Engineer: The target is an ANTAR domain-containing protein from Mycobacteriaceae: MTALEDHGVRQYAEGVLVGLKRCTLDAASDEIARSSQRHHLDSQRVAQALVRLAQDIDPEADSNATAVARFEWGALLAGRH

The starting nanobody, numbered sequentially along its chain, is: QVQLQESGGGLVQAGGSLRLSCAGSGRLSSSLIIAWFRQAPGKEREFVSSINLGNGVAVYRDSVKGRFTIARDNAANAVYLQMNSLKPEDTAVYYCAARDTETMSYYWGQGTQVTVSS

This is the structural model for those sequences.
Amino acid sequence: MTALEDHGVRQYAEGVLVGLKRCTLDAASDEIARSSQRHHLDSQRVAQALVRLAQDIDPEADSNATAVARFEWGALLAGRH
Amino acid sequence: QVQLQESGGGLVQAGGSLRLSCAGSGRLSSSLIIAWFRQAPGKEREFVSSINLGNGVAVYRDSVKGRFTIARDNAANAVYLQMNSLKPEDTAVYYCAARDTETMSYYWGQGTQVTVSS
Repeated sequence: MTALEDHGVRQYAEGVLVGLKRCTLDAASDEIARSSQRHHLDSQRVAQALVRLAQDIDPEADSNATAVARFEWGALLAGRH
Repeated sequence: QVQLQESGGGLVQAGGSLRLSCAGSGRLSSSLIIAWFRQAPGKEREFVSSINLGNGVAVYRDSVKGRFTIARDNAANAVYLQMNSLKPEDTAVYYCAARDTETMSYYWGQGTQVTVSS
């Protein structure tokens, strides 16, 4: 599956936010972009961390992006568990 | 609405200690997560530590565990970051940030410089 690894992960992250927040795809895309800009991190890395956290998968790489995603969305995700 | 102001940065020799403070202009409510990030020139901004003001749980980046401590100072309406055993690699601008988990609001400080000389 290529979506999580390279090219589709941003779209999956947008879908996660739409599902959690009932927002538009454009609003989800903007939220990911703004989070990336605030933390000076690549948006692909931020998106991947969000998707992994939403699946409750222990991230084994990129501890900084994971910490950023927990800061940004950890409370929102915890409300779904 | 909360505005954040960092203080306590400065120049220190390796092995030394500094205490950073993140003070709120209004009361720091229990709905906040307060985090410290840092950025050195030419490097990405990186997470250092956070504390959830609702439950008191602290999180640390592995490279600072055992050397840095984050805690709330209720009397001062602030969160502090105690940094011990400082290394030149800790040199960076340190930023305080808050995420309000109820309002989804986001607040970001101006930064304070920490310089650790060898």

Analyst: All structures and effects on binding here are computed predictions, not measurements.

Engineer: Does the first trial, A97F/T101L, make the nanobody stick better?

Analyst: No, predicted binding is much worse. In CDR3, A97 rests against target F71 and T101 against target A75, but the variant has no reliable pose. Larger side chains may crowd these contacts, though either substitution could be responsible.

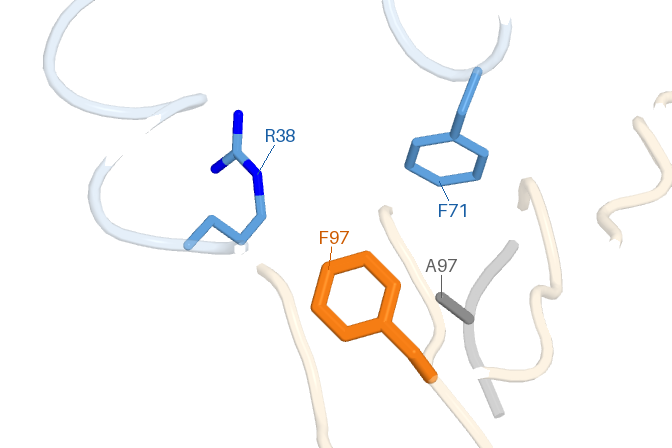
A97F near target R38 and F71, with the old side chain gray, the new one orange and target residues blue. Dashes in these pictures mark polar contacts in a single prediction; a bond that most other predictions lack is treated as absent in the text.

Engineer: Where does M104F land relative to the baseline?

Analyst: On par in the predictions. This CDR3 methionine has no consistent contact. Phenylalanine reaches target K21 without evident benefit, so the starting design remains the baseline.

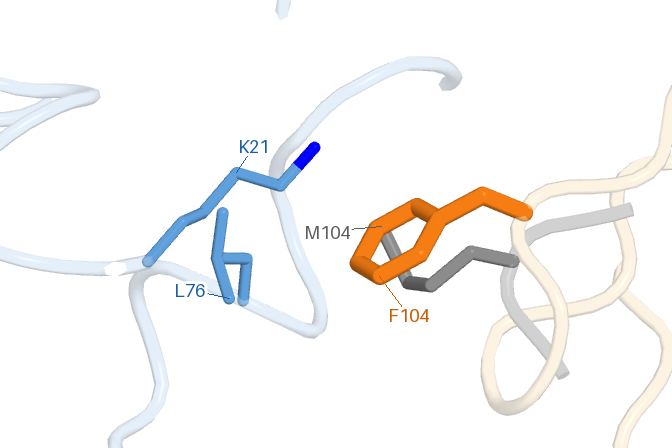
M104F with target K21 and L76.

Engineer: Which binds more strongly, A98S/Y106E or the baseline?

Analyst: The baseline, as modelled. In CDR3, A98 only grazes target F71, while Y106 lies against target R38, F71 and E72 and hydrogen-bonds to H39. The variant's placement is uncertain. Glutamate might repel E72, but the substitutions' effects cannot be separated.

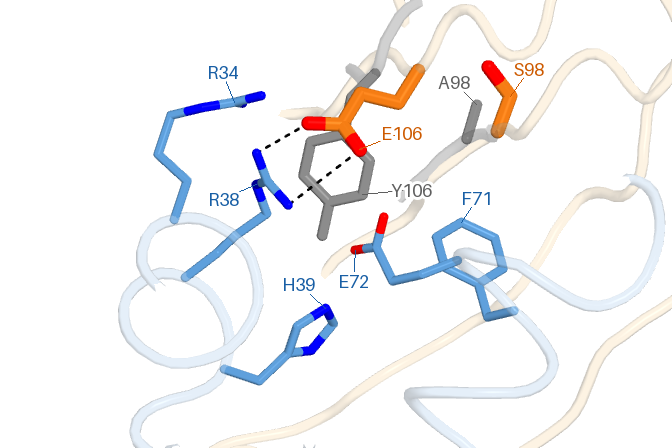
A98S/Y106E with target R38, H39, F71 and E72.

Engineer: Should we expect I33T to improve the binder?

Analyst: No, expect no meaningful change. Isoleucine and threonine both touch target F71 from CDR1, so this contact seems to tolerate a smaller, more polar residue.

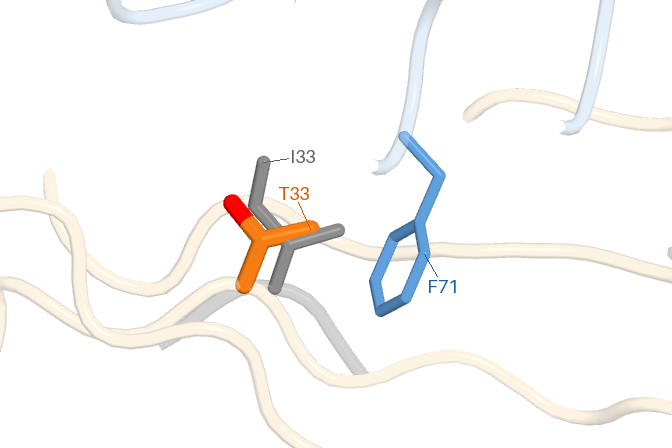
I33T beside target F71.

Engineer: Does M104F/S105K help binding?

Analyst: Yes, predicted binding improves, and this becomes the baseline. F104 makes a hydrophobic contact with target L76 that methionine lacks. Since M104F alone is neutral, S105K probably contributes, perhaps only in combination. The contacts don't show how, as neither serine nor lysine there consistently touches the target.

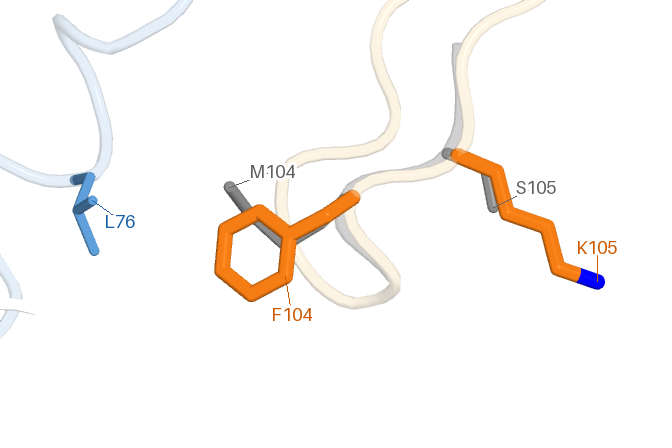
M104F/S105K with target L76.

Engineer: Where does A35I/R99I land?

Analyst: Far below the baseline in predicted binding. A35 in CDR1 and R99 in CDR3 both contact target F71. R99 also forms salt bridges with target E31 and E72 and hydrogen-bonds to the E72 backbone. The variant finds no dependable pose, possibly through crowding at 35, lost charge at 99, or both.

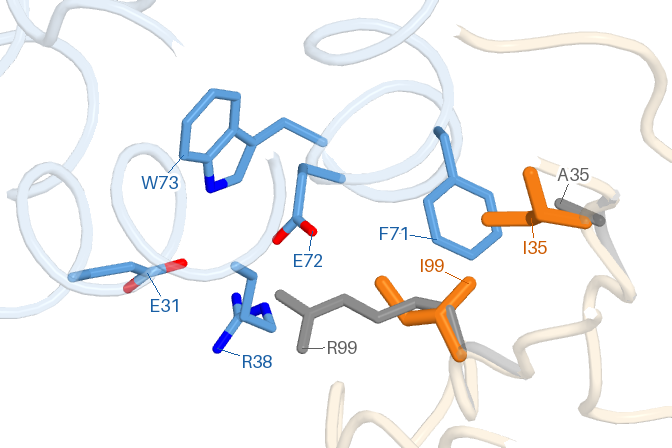
A35I/R99I laid onto the baseline's pose, with target E31, R38, F71 and E72.

Engineer: How does A35V/R99Y rank against the baseline?

Analyst: The baseline is predicted to bind far more strongly. The variant's position is again unresolved. Valine adds branching against target F71, and tyrosine cannot replace arginine's salt bridges, so either could be at fault.

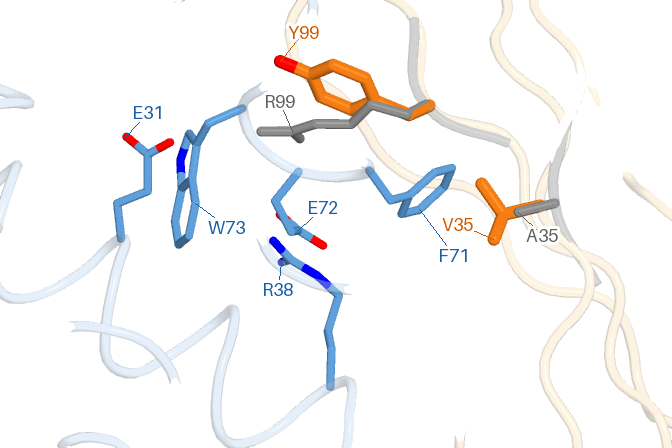
A35V/R99Y overlaid on the baseline's pose, with target E31, R38, F71 and E72.

Engineer: Should we expect a gain from R99K?

Analyst: Yes, improvement is expected, and it carries forward. Lysine keeps the contact with target F71 and hydrogen-bonds to the backbones of both F71 and E72. The salt bridges go, but so does the close approach to positively charged target R38, which may explain the gain. Binder F47 now meets F71, while binder R45, T101 and F104 lose their packing against target H40, A75 and L76, respectively.

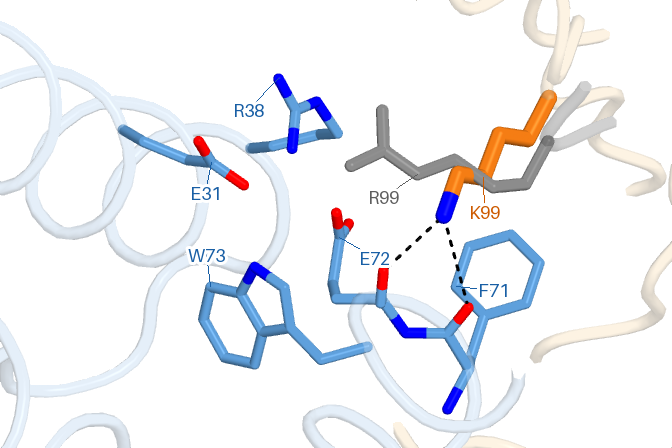
R99K with target E31, R38, F71 and E72.

Engineer: Does S50Y make the nanobody stick better?

Analyst: No, predicted binding falls sharply. This CDR2 serine has no regular target contact, yet tyrosine leaves the nanobody without a convincing pose. The ring may not fit, though the contacts don't establish that.

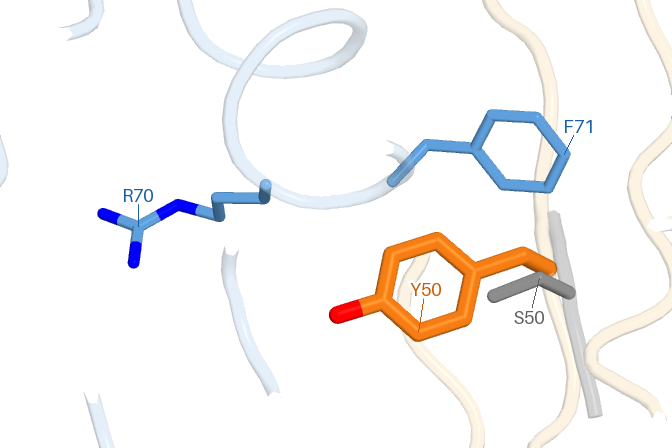
S50Y with target R70 and F71.

Engineer: Where does A35I land by itself?

Analyst: Far below the baseline, as computed. Isoleucine still touches target F71, but binder F37 and F47 lose that ring, and binder E46 loses target N64. A new hydrogen bond from binder R61 to N64 and a salt bridge from K99 to target E72 do not compensate. The extra bulk probably holds F71 away from its other partners.

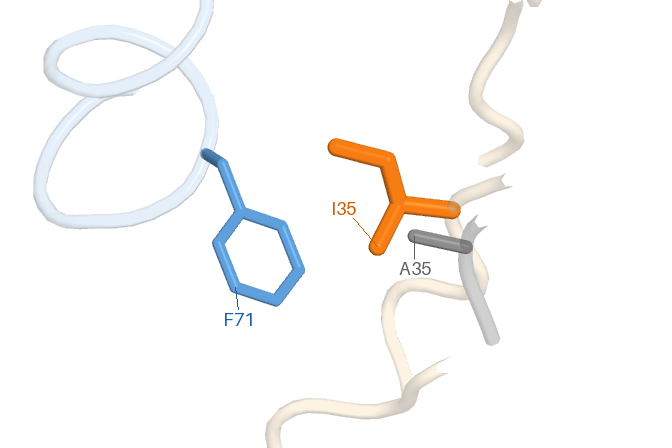
A35I beside target F71.

Engineer: Which is stronger, A35Y or the baseline?

Analyst: The baseline, by a wide predicted margin. Alanine's contact with target F71 gives way to an uncertain pose, consistent with little spare room at position 35.

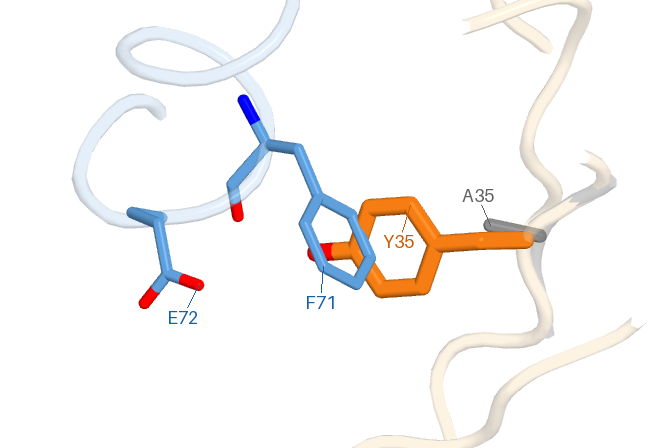
A35Y placed on the baseline's pose, with target F71 and E72.

Engineer: Would S50G/Y106M improve the binder?

Analyst: No, expect a steep decline. No trustworthy pose emerges. Methionine cannot reproduce Y106's hydrogen bonds to target R38 and E72, while glycine might loosen CDR2 where S50 has no steady contact. Neither can be singled out.

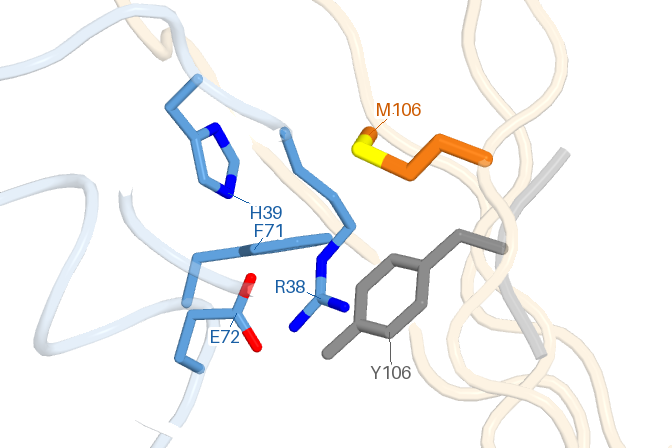
Y106M with target R38, H39, F71 and E72.

Engineer: Does Y106S help binding?

Analyst: Yes, predicted binding improves, making this the baseline. Serine gives up tyrosine's contacts with target R38 and F71 and only brushes E72. Binder F47 loses F71, and K99 loses its hydrogen bond to that residue's backbone. However, the framework gains: Q39 hydrogen-bonds to target H40, E44 meets target L41, and binder R45 hydrogen-bonds to the target R38 backbone. A small, neutral residue may let the framework settle more closely.

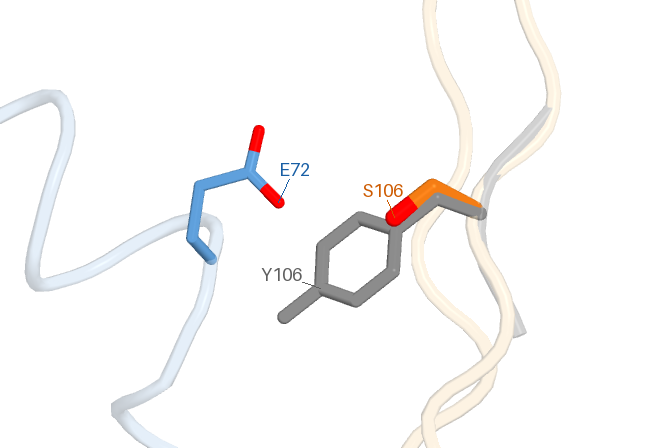
Y106S with target E72, the old binder laid onto the new pose.

Engineer: Where does I33V land?

Analyst: Level with the baseline in the predictions. Both side chains only skim target F71, so losing a methyl group seems to matter little.

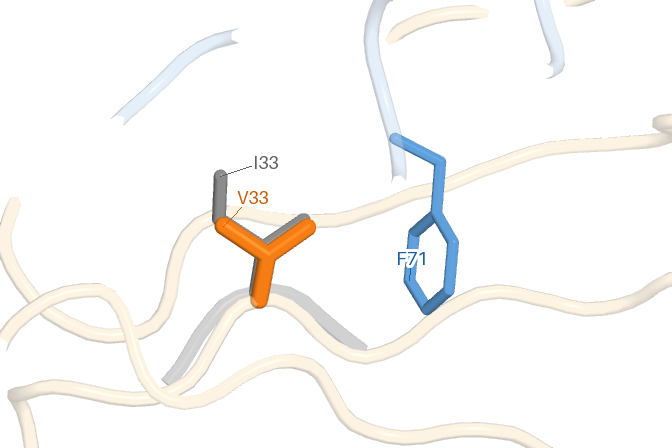
I33V beside target F71.

Engineer: How does F104Y rank against the baseline?

Analyst: Their predicted binding looks equivalent, so F104 stays. In this baseline, phenylalanine lies against target A75 and L76. Tyrosine does the same, and its hydroxyl brings no apparent advantage.

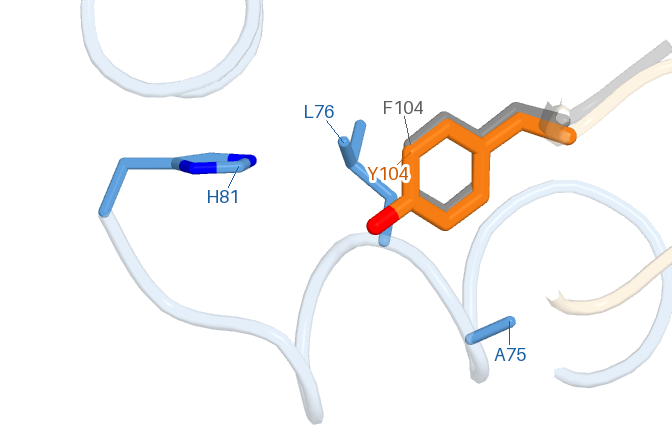
F104Y with target A75, L76 and H81.

Engineer: Should we expect improvement from A97L/A98I?

Analyst: No, expect a large decline. A97 sits against target F71 and A98 grazes it, whereas the variant has no reliable placement. Added bulk could obstruct F71 or distort the base of CDR3, with either substitution contributing.

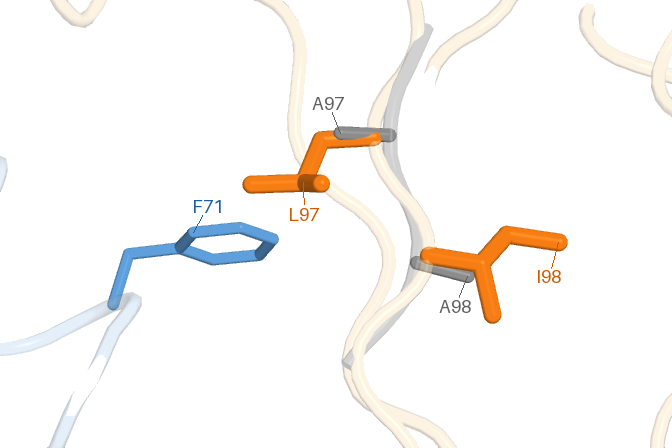
A97L/A98I superimposed on the baseline's pose, with target F71.

Engineer: Does K99W make the nanobody stick better?

Analyst: No, predicted binding is much worse. K99 now lies against target F71 and E72, with a salt bridge to E72 and a hydrogen bond to its backbone. Tryptophan yields no credible pose, plausibly because it is bulky and uncharged.

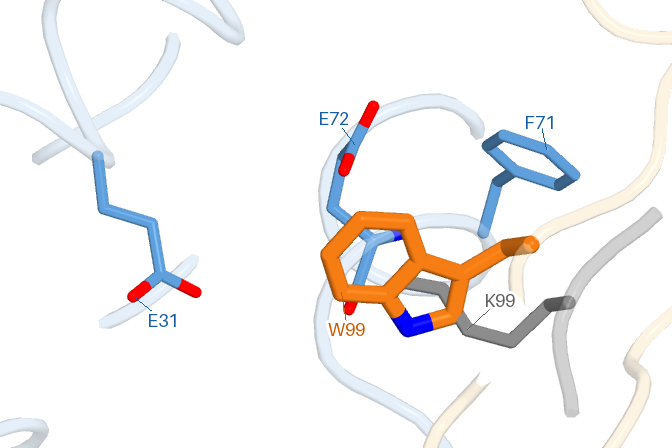
K99W with target E31, F71 and E72.

Engineer: Which design is best overall?

Analyst: The one carrying R99K/M104F/S105K/Y106S. It is predicted to bind far better than the start, with moderate confidence in its interface: QVQLQESGGGLVQAGGSLRLSCAGSGRLSSSLIIAWFRQAPGKEREFVSSINLGNGVAVYRDSVKGRFTIARDNAANAVYLQMNSLKPEDTAVYYCAAKDTETFKSYWGQGTQVTVSS

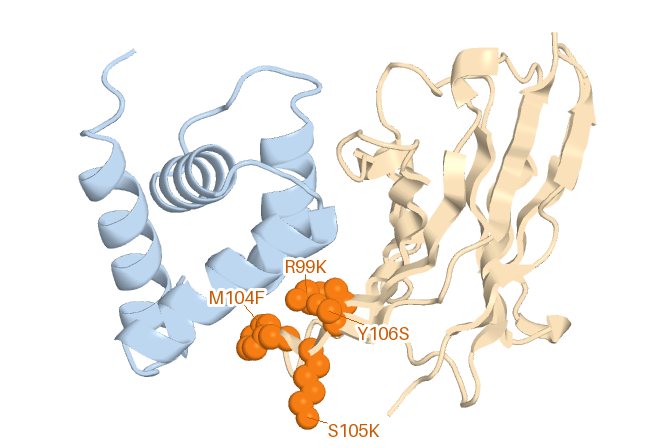
The final complex, with the target pale blue, the binder pale orange and side chains that differ from the start as orange spheres.

Engineer: What does this target want from a binder?

Analyst: The predictions favor surrounding target F71 with binder A35, F37, A97 and K99. Position 35 should stay small, and probably 97 and 98 too, although those change only in paired substitutions. Position 99 suits a slender, positive side chain beside target E72, with lysine ahead of arginine. T101 and an aromatic residue at 104 cover the hydrophobic patch at target A75 and L76. Lysine at 105 is favored alongside F104, and serine beats tyrosine at 106.

The framework carries much of the rest. Binder F37, Q39, R45 and W108 meet target residues 38 to 40, while binder E44 forms a salt bridge with target R45. Binder residues 44 to 47 contact target N64, and binder R61 pairs with target D62. No trial varies these positions, so their preferences are untested.

Position 33 tolerates threonine or valine. The predictions argue against added bulk at 35, tyrosine at 50 and large uncharged residues at 99.